# Side-chain swaps in a minibinder against ribonuclease VapC

The target is ribonuclease VapC from Rhodobacterales: MTAGESFVVDTSVAIKWIIDEEGSDKAELLQGADMVTPALFRIEAGNVLRTLAAKQILANDRAIDLFLFLQTAPVTIIDADEILERRALDLALALEHPIYDCVYLALAERIDRRLITADRRFIKTLSGTEHAARVLALESLGSATPGEARL

The starting binder has 93 residues: MTKEEYIIRILDKIEELVLEDPEKAVEEAISIPEDEKDKNPNEFWFTLIALFRAYGKMFKANPENPKKYLEENPEEYKKMLELTKELKEILKQ

The predicted pose of the binder on its target:
């Protein structure tokens, strides 16, 4: 991962920082990268943690602790605006995909950077579209990535 | 005492507690100050969250007796000790 490139990250990446699961080793490779994400990120992370608590994978107080700790992650929060939100809806309609994921893609498009995601369904939705080059699968980090230093 | 010295004392306490009272060790780790003004994206945050992931793995594996988990998995215990040592080294830089 190049230290000079800014990336958009989504909740699927951030959960792998705070919960030990498949891909956590790949998510750790982002240490030192310049990372940004839309404000939606925090609410989505809270909902994922709530779901894990509802499934009894986490105790409620552990979900709260992890949520609060995630707020200190080295990720810059970018506030949404009406233009970003409209673009996210345009993408969601065109891709026939939930708007929540498309907010991350819209931000990546706006700042002309790649979106790093572990969401296999979203990656598949974007493959074969004009957006495929803007998305980097978390699973691919540490592999021979064209034009960049290995993570 | 400096903030760094204070956190090092917490980490020393964690090292003493992790095998004997893992639940208390986690409580101590949660108490580490979250003053973002003095902390930038860096090695400390990622090392600390790796320690929290190790704790989570321990409690998931044996919620009733996490001490037994560590006794049966000495490499996980060693990993927790090494992460704690690493956190202290980062603070001393």
């Amino acid at each position: 991962m190049t230290a000079g490139e800014s990336f958009v990250v989504d909740t699927s990446v951030a959960i792998k920082w705070i919960i030990d699961e498949e891909g956590s080793d790949k998510a750790e490779l982002l240490q030192g990268a310049d990372m940004v994400t839309p404000a939606l990120f925090r609410i989505e992370a809270g909902n994922v943690l709530r779901t894990l608590a509802a499934k009894q994978i986490l105790a409620n107080d552990r979900a709260i602790d992890l949520f609060l700790f995630l707020q200190t992650a080295p990720v810059t929060i970018i506030d949404a605006d009406e233009i970003l939100e409209r673009r996210a809806l345009d993408l969601a309609l065109a891709l026939e995909h939930p708007i929540y994921d498309c907010v991350y893609l819209a931000l990546a498009e706006r700042i002309d950077r790649r979106l790093i995601t572990a969401d296999r369904r979203f990656i598949k939705t974007l493959s074969g579209t004009e957006h495929a080059a803007r998305v980097l699968a978390l699973e691919s980090l540490g592999s021979a990535t064209p034009g960049e230093a290995r993570l | 005492m400096t903030k760094e010295e204070y956190i090092i004392r917490i980490l020393d306490k964690i090292e003493e507690l992790v095998l004997e009272d893992p639940e208390k060790a986690v409580e101590e780790a949660i108490s580490i100050p979250e003053d973002e003004k003095d902390k930038n994206p860096n090695e400390f945050w990622f090392t600390l969250i790796a320690l929290f992931r190790a704790y989570g793995k321990m409690f998931k594996a044996n919620p009733e007796n996490p001490k037994k988990y560590l006794e049966e998995n000495p490499e996980e215990y060693k990993k927790m000790l090494e992460l704690t040592k690493e956190l202290k080294e980062i603070l001393k830089q």

The site on VapC is mostly helical, with adjoining loops. Target Trp17, Ile18, Met35, Phe69 and Pro74 provide nonpolar surface, while Asp20, Glu28, Arg62 and Asp65 add charge. The binder meets it mainly through helix 3, with a contribution from helix 2.

All structures and binding effects here are a prediction model's presumably reasonable guesses, not measurements. Each mutant is built on, and compared with, the baseline, meaning the best design so far.

## p.Glu43His + p.Ala50Trp

What do two new rings in helix 3 do? Predicted binding is sharply reduced. Binder Glu43 and Ala50 only graze target Gln31 and Glu28, respectively, and the mutant cannot be placed reliably, so contacts do not explain the loss.

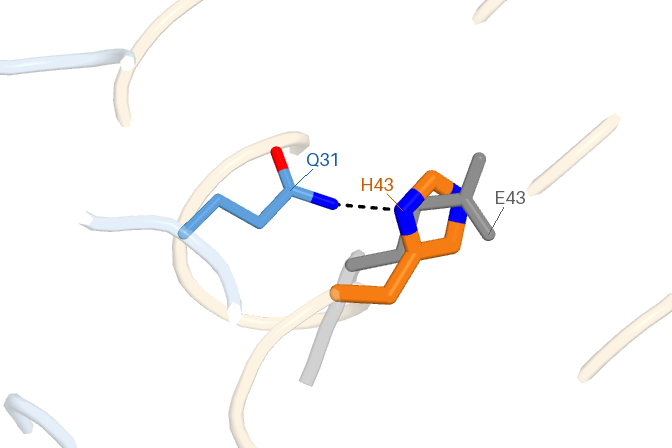
Binder p.Glu43His is shown near target Gln31, with the old side chain gray, the new one orange and target residues blue. Each close-up shows one of several predicted models, with close polar atoms joined by dashes; the text goes by what most predictions agree on, which may be fewer bonds.

## p.Leu48Tyr + p.Arg53Met

How does helix 3 fare with an added ring and one charge fewer? The pair is predicted to be very damaging. Binder Leu48 rests on target Phe69, while binder Arg53 hydrogen-bonds to the target's Trp17 backbone and forms a salt bridge with its Glu28. Methionine cannot reproduce that polar chemistry, but without a dependable bound structure, either swap could be responsible.

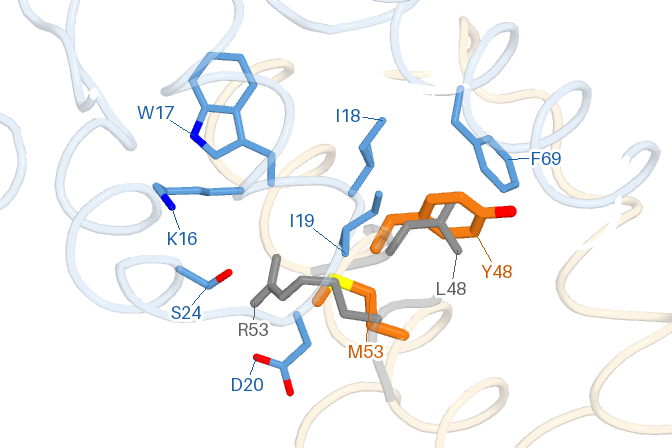
Binder p.Leu48Tyr + p.Arg53Met appear with target Trp17, Asp20 and Phe69.

## p.Ile30Met + p.Glu43Lys

What about a flexible side chain in helix 2 and a charge reversal in helix 3? Predicted binding is essentially unchanged, and the baseline stays. Binder position 30 trades target Asp65 for Arg62, while binder Lys43 skims target Gln31 as glutamate does.

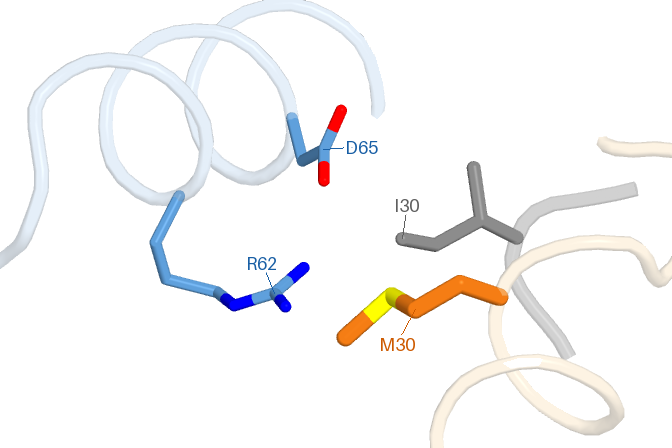
Binder p.Ile30Met is drawn with target Arg62 and Asp65.

## p.Glu43Thr

Does threonine suit position 43? It is expected to hurt badly. The glutamate hardly reaches target Gln31, so contacts cannot explain why no trustworthy complex emerges. Threonine's branched side chain may disturb helix 3, whereas glutamate and lysine both favor helices.

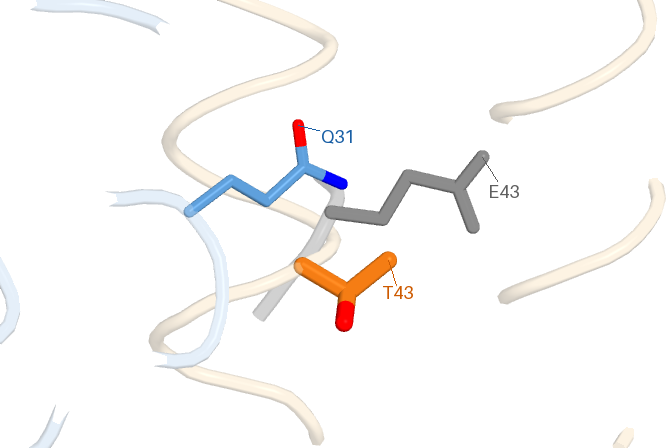
Binder p.Glu43Thr appears beside target Gln31.

## p.Glu34Leu + p.Phe46Trp

What follows from a nonpolar loop residue and a larger ring in helix 3? Both together are predicted to be tolerated, without displacing the baseline. Binder Leu34 settles against target Phe69, which glutamate only brushes, and binder Trp46 adds target Leu30 to Trp17, Gln31, Met35 and Pro74. Binder Arg53, however, loses its hydrogen bond to target Trp17, so gains and losses may cancel.

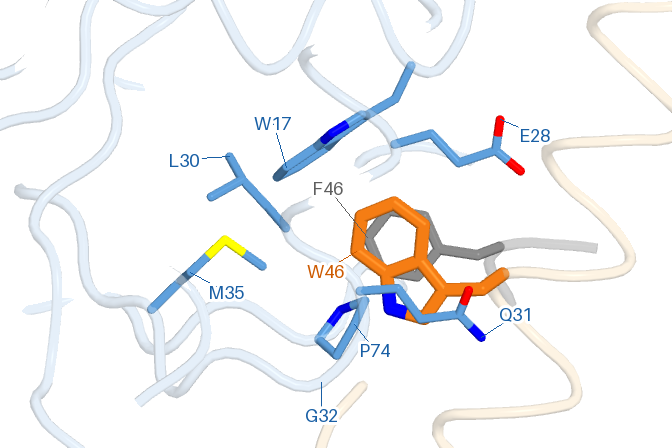
Binder p.Phe46Trp is shown among target Trp17, Leu30, Gln31, Met35 and Pro74.

## p.Trp45Tyr + p.Phe46Ile

What if these helix 3 neighbors both shrink? The change is predicted to destabilize the complex greatly, leaving no credible binding arrangement. In the baseline, both touch target Trp17 and Pro74, and binder Trp45 also lies against target Phe69 and hydrogen-bonds to Thr72. Smaller side chains probably cover this surface poorly, though their effects cannot be separated.

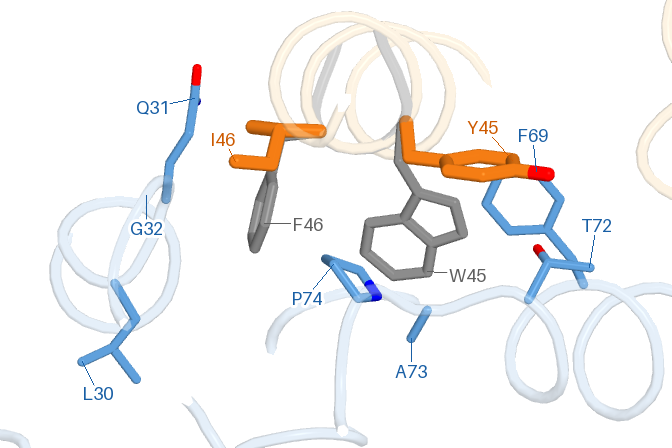
Binder p.Trp45Tyr + p.Phe46Ile are overlaid on the baseline's pose, with target Gln31, Phe69, Thr72 and Pro74.

## p.Ile30Phe

How does an aromatic ring fare in helix 2? Predicted binding is greatly improved, and this mutant becomes the baseline. Where isoleucine meets only target Asp65, phenylalanine spans Arg62, Asp65 and Leu66. Its broad face plausibly covers both the leucine and the carbon portions of the charged side chains. Elsewhere, binder Lys57 gains contact with target Asp20.

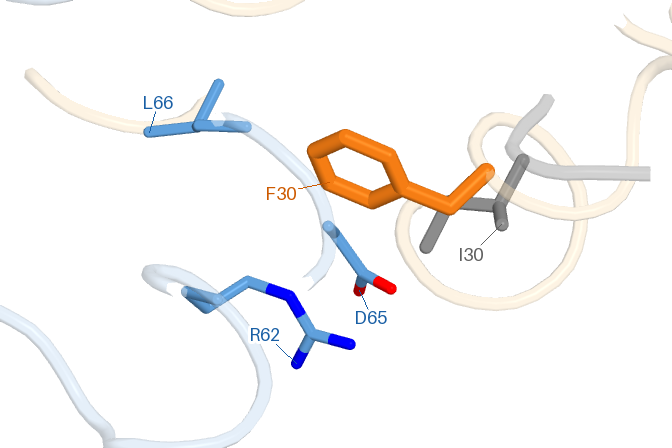
Binder p.Ile30Phe appears with target Arg62, Asp65 and Leu66.

## p.Phe46Arg + p.Phe52Ile

Can helix 3 exchange these rings for a charged and a branched side chain? Doing so is predicted to impair binding severely, and the binder's placement becomes uncertain. Binder Phe46 normally meets target Trp17, Gln31 and Pro74, and binder Phe52 meets target Phe69. Burying a charge at position 46 is a plausible cost, though it is not tested alone.

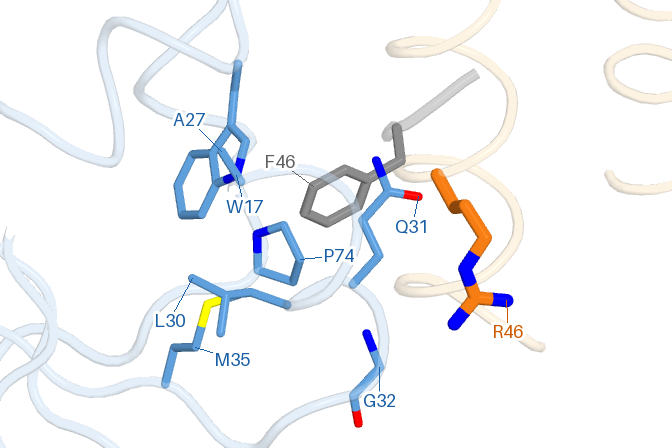
Binder p.Phe46Arg is drawn with target Trp17, Gln31, Met35 and Pro74.

## p.Glu43Lys + p.Phe46Trp

How do these previously seen swaps behave together? Predicted binding is reduced. Binder Lys43 still only grazes target Gln31, and binder Trp46 adds target Glu28, Leu30 and Met35. However, binder Asn42 loses its hydrogen bond to the target's Gly32 backbone, suggesting that extra bulk can cost a neighbor its fit.

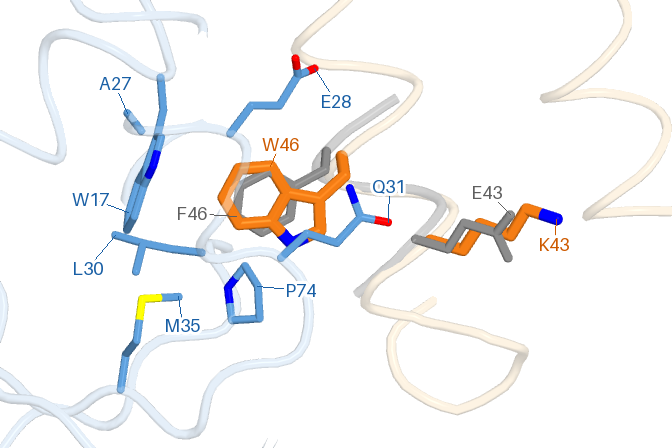
Binder p.Glu43Lys + p.Phe46Trp appear with target Trp17, Glu28, Leu30, Gln31 and Met35.

## p.Trp45Phe

Can phenylalanine stand in for tryptophan? This swap alone is predicted to be highly damaging. The smaller ring keeps most nonpolar partners but loses target Leu70 and the hydrogen bonds to target Thr72 and the Phe69 backbone. Binder Arg53 also leaves target Trp17, while gaining a salt bridge to Asp20. Tryptophan's size and ring NH probably both matter.

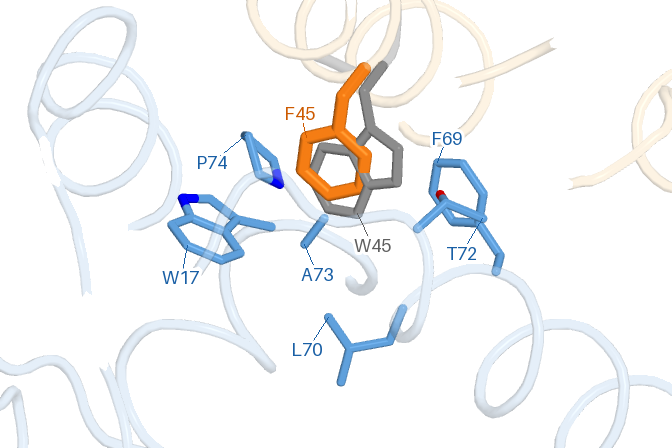
Binder p.Trp45Phe is shown with target Trp17, Phe69, Leu70 and Thr72.

## p.Pro41Phe + p.Phe52Val

What if helix 3 gains a ring near its start and loses one farther along? The pair is predicted to be advantageous, and both swaps join the baseline. Binder Phe41 reaches target Thr72 and Pro74, where proline has no lasting contact. Binder Val52 gives up target Phe69 and merely brushes Leu66. The new packing may outweigh that loss, but neither swap is isolated.

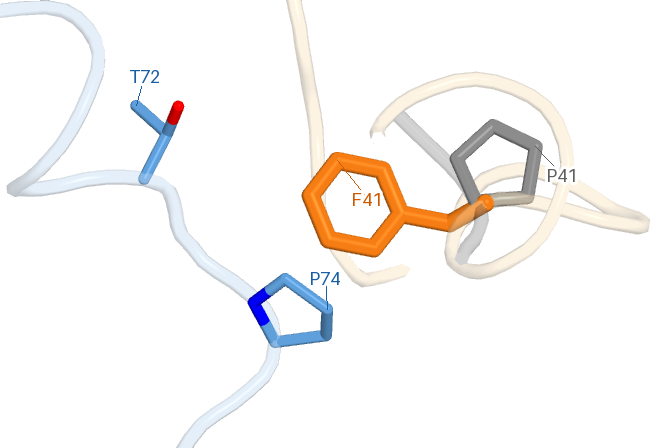
Binder p.Pro41Phe appears beside target Thr72 and Pro74.

## p.Glu34Trp + p.Trp45Ile

What happens when tryptophan enters the loop and leaves helix 3? This is expected to hurt considerably. Binder Trp34 finds no steady partner, whereas glutamate in this baseline touches target Phe69. Binder Ile45 retains only target Thr72 and Pro74, without hydrogen bonds, so both swaps may contribute.

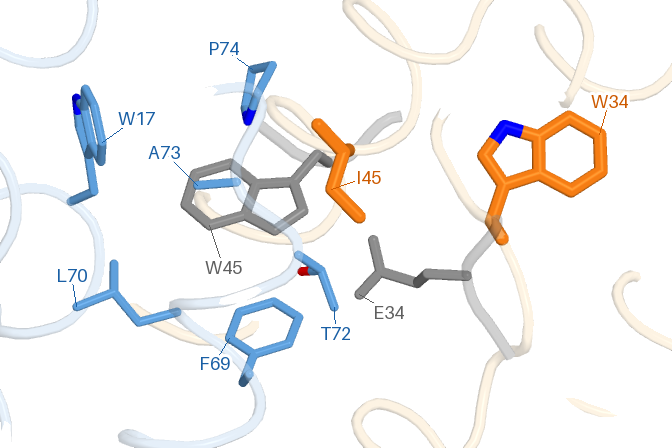
Binder p.Glu34Trp + p.Trp45Ile are drawn with target Trp17, Phe69, Thr72 and Pro74.

## p.Phe30Tyr + p.Arg53Gln

How do an added hydroxyl and a neutral amide fare? They are predicted to destabilize the complex strongly. Binder Tyr30 exchanges target Leu66 for Arg62. Binder Gln53 hydrogen-bonds to the target backbone at Lys16 and Trp17, but loses the Glu28 salt bridge and most of arginine's packing. This acidic patch probably prefers a long, positive side chain, although tyrosine may share the blame.

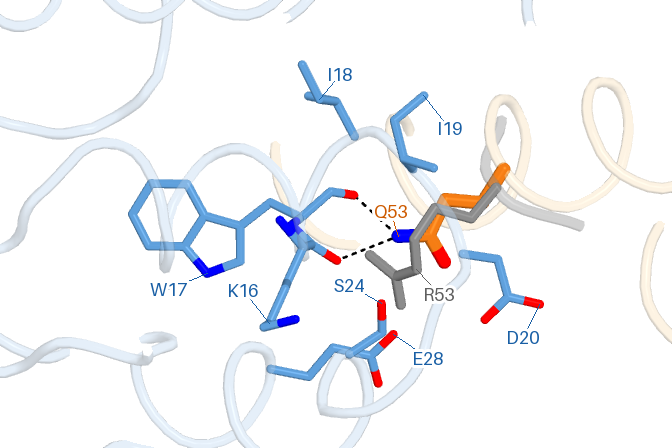
Binder p.Arg53Gln is shown with target Lys16, Trp17, Asp20 and Glu28.

## p.Glu34Leu + p.Ile49Ala

What does leucine in the loop do alongside a trimmed helix 3 residue? Predicted binding is improved, and both swaps are carried forward. Binder Leu34 adds target Thr72 to Phe69. Binder Ala49 keeps target Phe69 but releases Ile18, which binder Trp45 now reaches, and binder Val52 gains target Phe69. Alanine may let its neighbors sit closer, but the credit belongs to the pair.

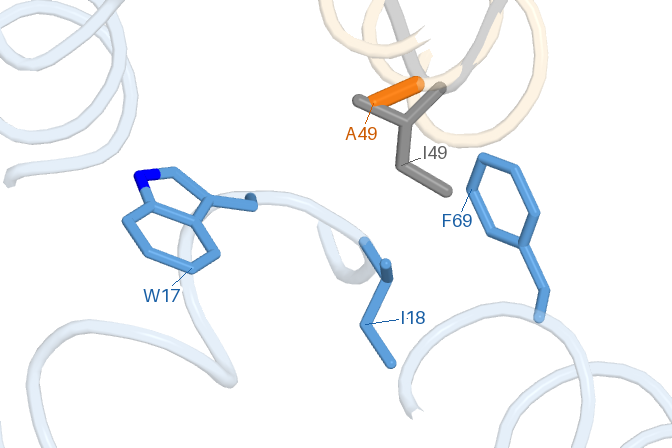
Binder p.Ile49Ala appears with target Trp17, Ile18 and Phe69.

## p.Asn42Gln

Does lengthening this amide early in helix 3 matter? Predicted binding is about the same, so the baseline keeps asparagine. Both residues hydrogen-bond to the target's Gly32 backbone and touch its Pro74, which suggests room for either length.

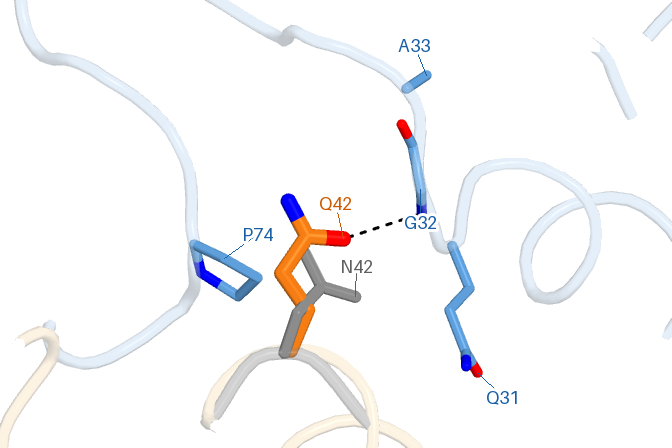
Binder p.Asn42Gln is drawn beside target Gly32 and Pro74.

## p.Phe46Leu + p.Lys57Leu

How does helix 3 respond to two more leucines? They are predicted to impair binding. Binder Leu57 meets target Asp20 as lysine does, though without a complementary charge. Binder Leu46 loses target Met35 and Pro74, and binder Asn42 loses its bond to target Gly32. Either swap could matter.

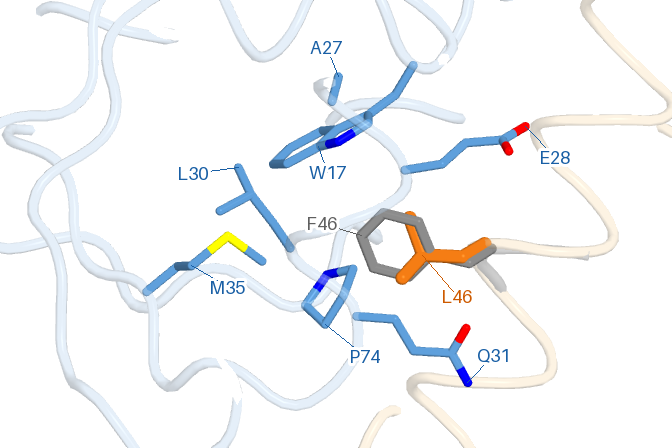
Binder p.Phe46Leu is shown among target Trp17, Gln31, Met35 and Pro74.

## p.Trp45Met

Does a flexible, nonpolar side chain suit position 45? Predicted binding is reduced. Methionine keeps target Phe69, Ala73 and Pro74 but loses Trp17, Ile18, Leu70 and the Thr72 hydrogen bond. Although binder Phe41 picks up target Thr72, this apparently cannot replace tryptophan's reach across the site.

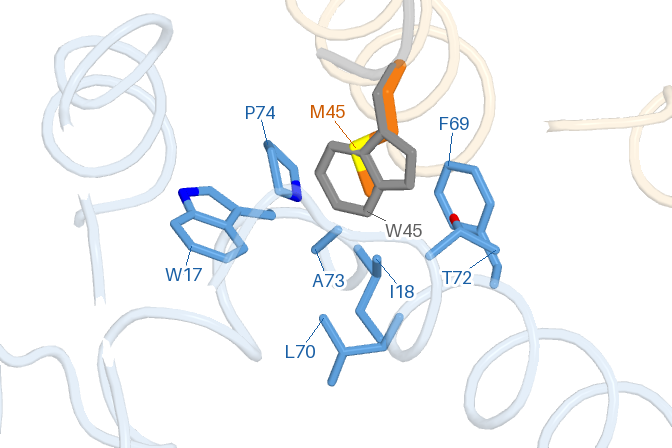
Binder p.Trp45Met appears with target Trp17, Ile18, Phe69, Thr72 and Pro74.

## p.Phe46Asp + p.Leu48Ile

What do a short acid and a leucine isomer do in helix 3? Together they are expected to hurt. Binder Ile48 preserves contact with target Phe69, though binder Val52 loses it. Binder Asp46 keeps only target Gln31, and binder Asn42 again loses its bond to target Gly32. Uncovered nonpolar surface is a likely, though unisolated, cause.

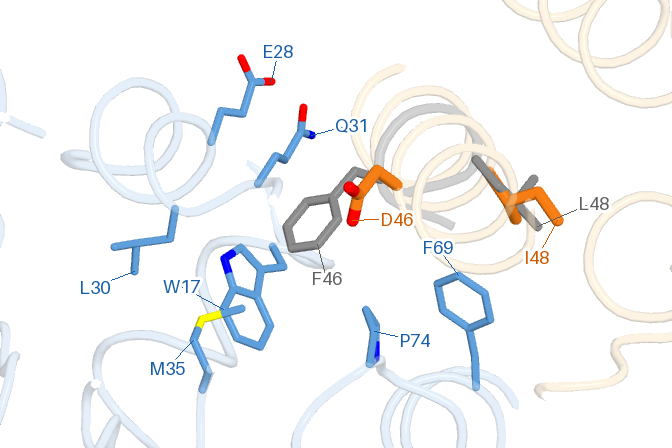
Binder p.Phe46Asp + p.Leu48Ile are drawn with target Trp17, Gln31, Met35, Phe69 and Pro74.

## What VapC wants from a binder

The best design carries p.Ile30Phe + p.Glu34Leu + p.Pro41Phe + p.Ile49Ala + p.Phe52Val. Its interface is modelled with confidence, and its predicted binding is greatly improved over the start.

Its sequence is: MTKEEYIIRILDKIEELVLEDPEKAVEEAFSIPLDEKDKNFNEFWFTLAALVRAYGKMFKANPENPKKYLEENPEEYKKMLELTKELKEILKQ

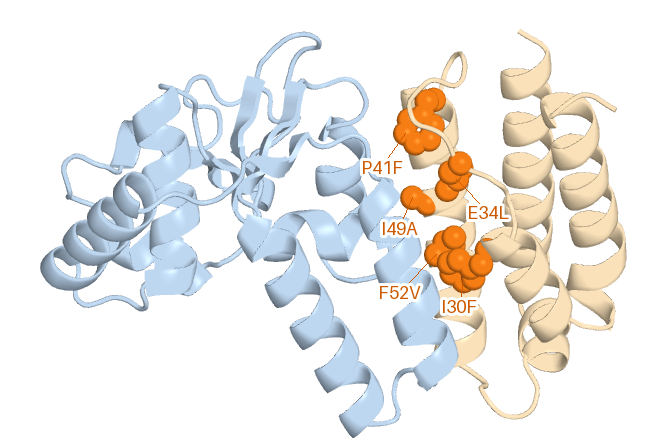
The final complex shows the target in pale blue and the binder in pale orange, with side chains that differ from the start as orange spheres.

The predictions favor an aromatic center on binder helix 3. Trp45 has the clearest support, spanning target Trp17, Phe69 and Pro74 while hydrogen-bonding to Thr72. Binder Phe46 covers the adjacent nonpolar surface. On the polar flanks, they favor binder Arg53 against target Glu28 and the Trp17 backbone, though only paired swaps test it, and accept either amide at binder position 42 beside target Gly32.

Around that center, they favor binder Phe30 against target Arg62, Asp65 and Leu66. Binder Phe41 with Val52, and Leu34 with Ala49, are favored as pairs, each combining added packing near target Thr72 with a smaller side chain by target Phe69.

The predictions argue against shrinking binder Trp45, putting smaller or charged residues at position 46, neutralizing position 53, or placing threonine at position 43, even though that position scarcely meets the target.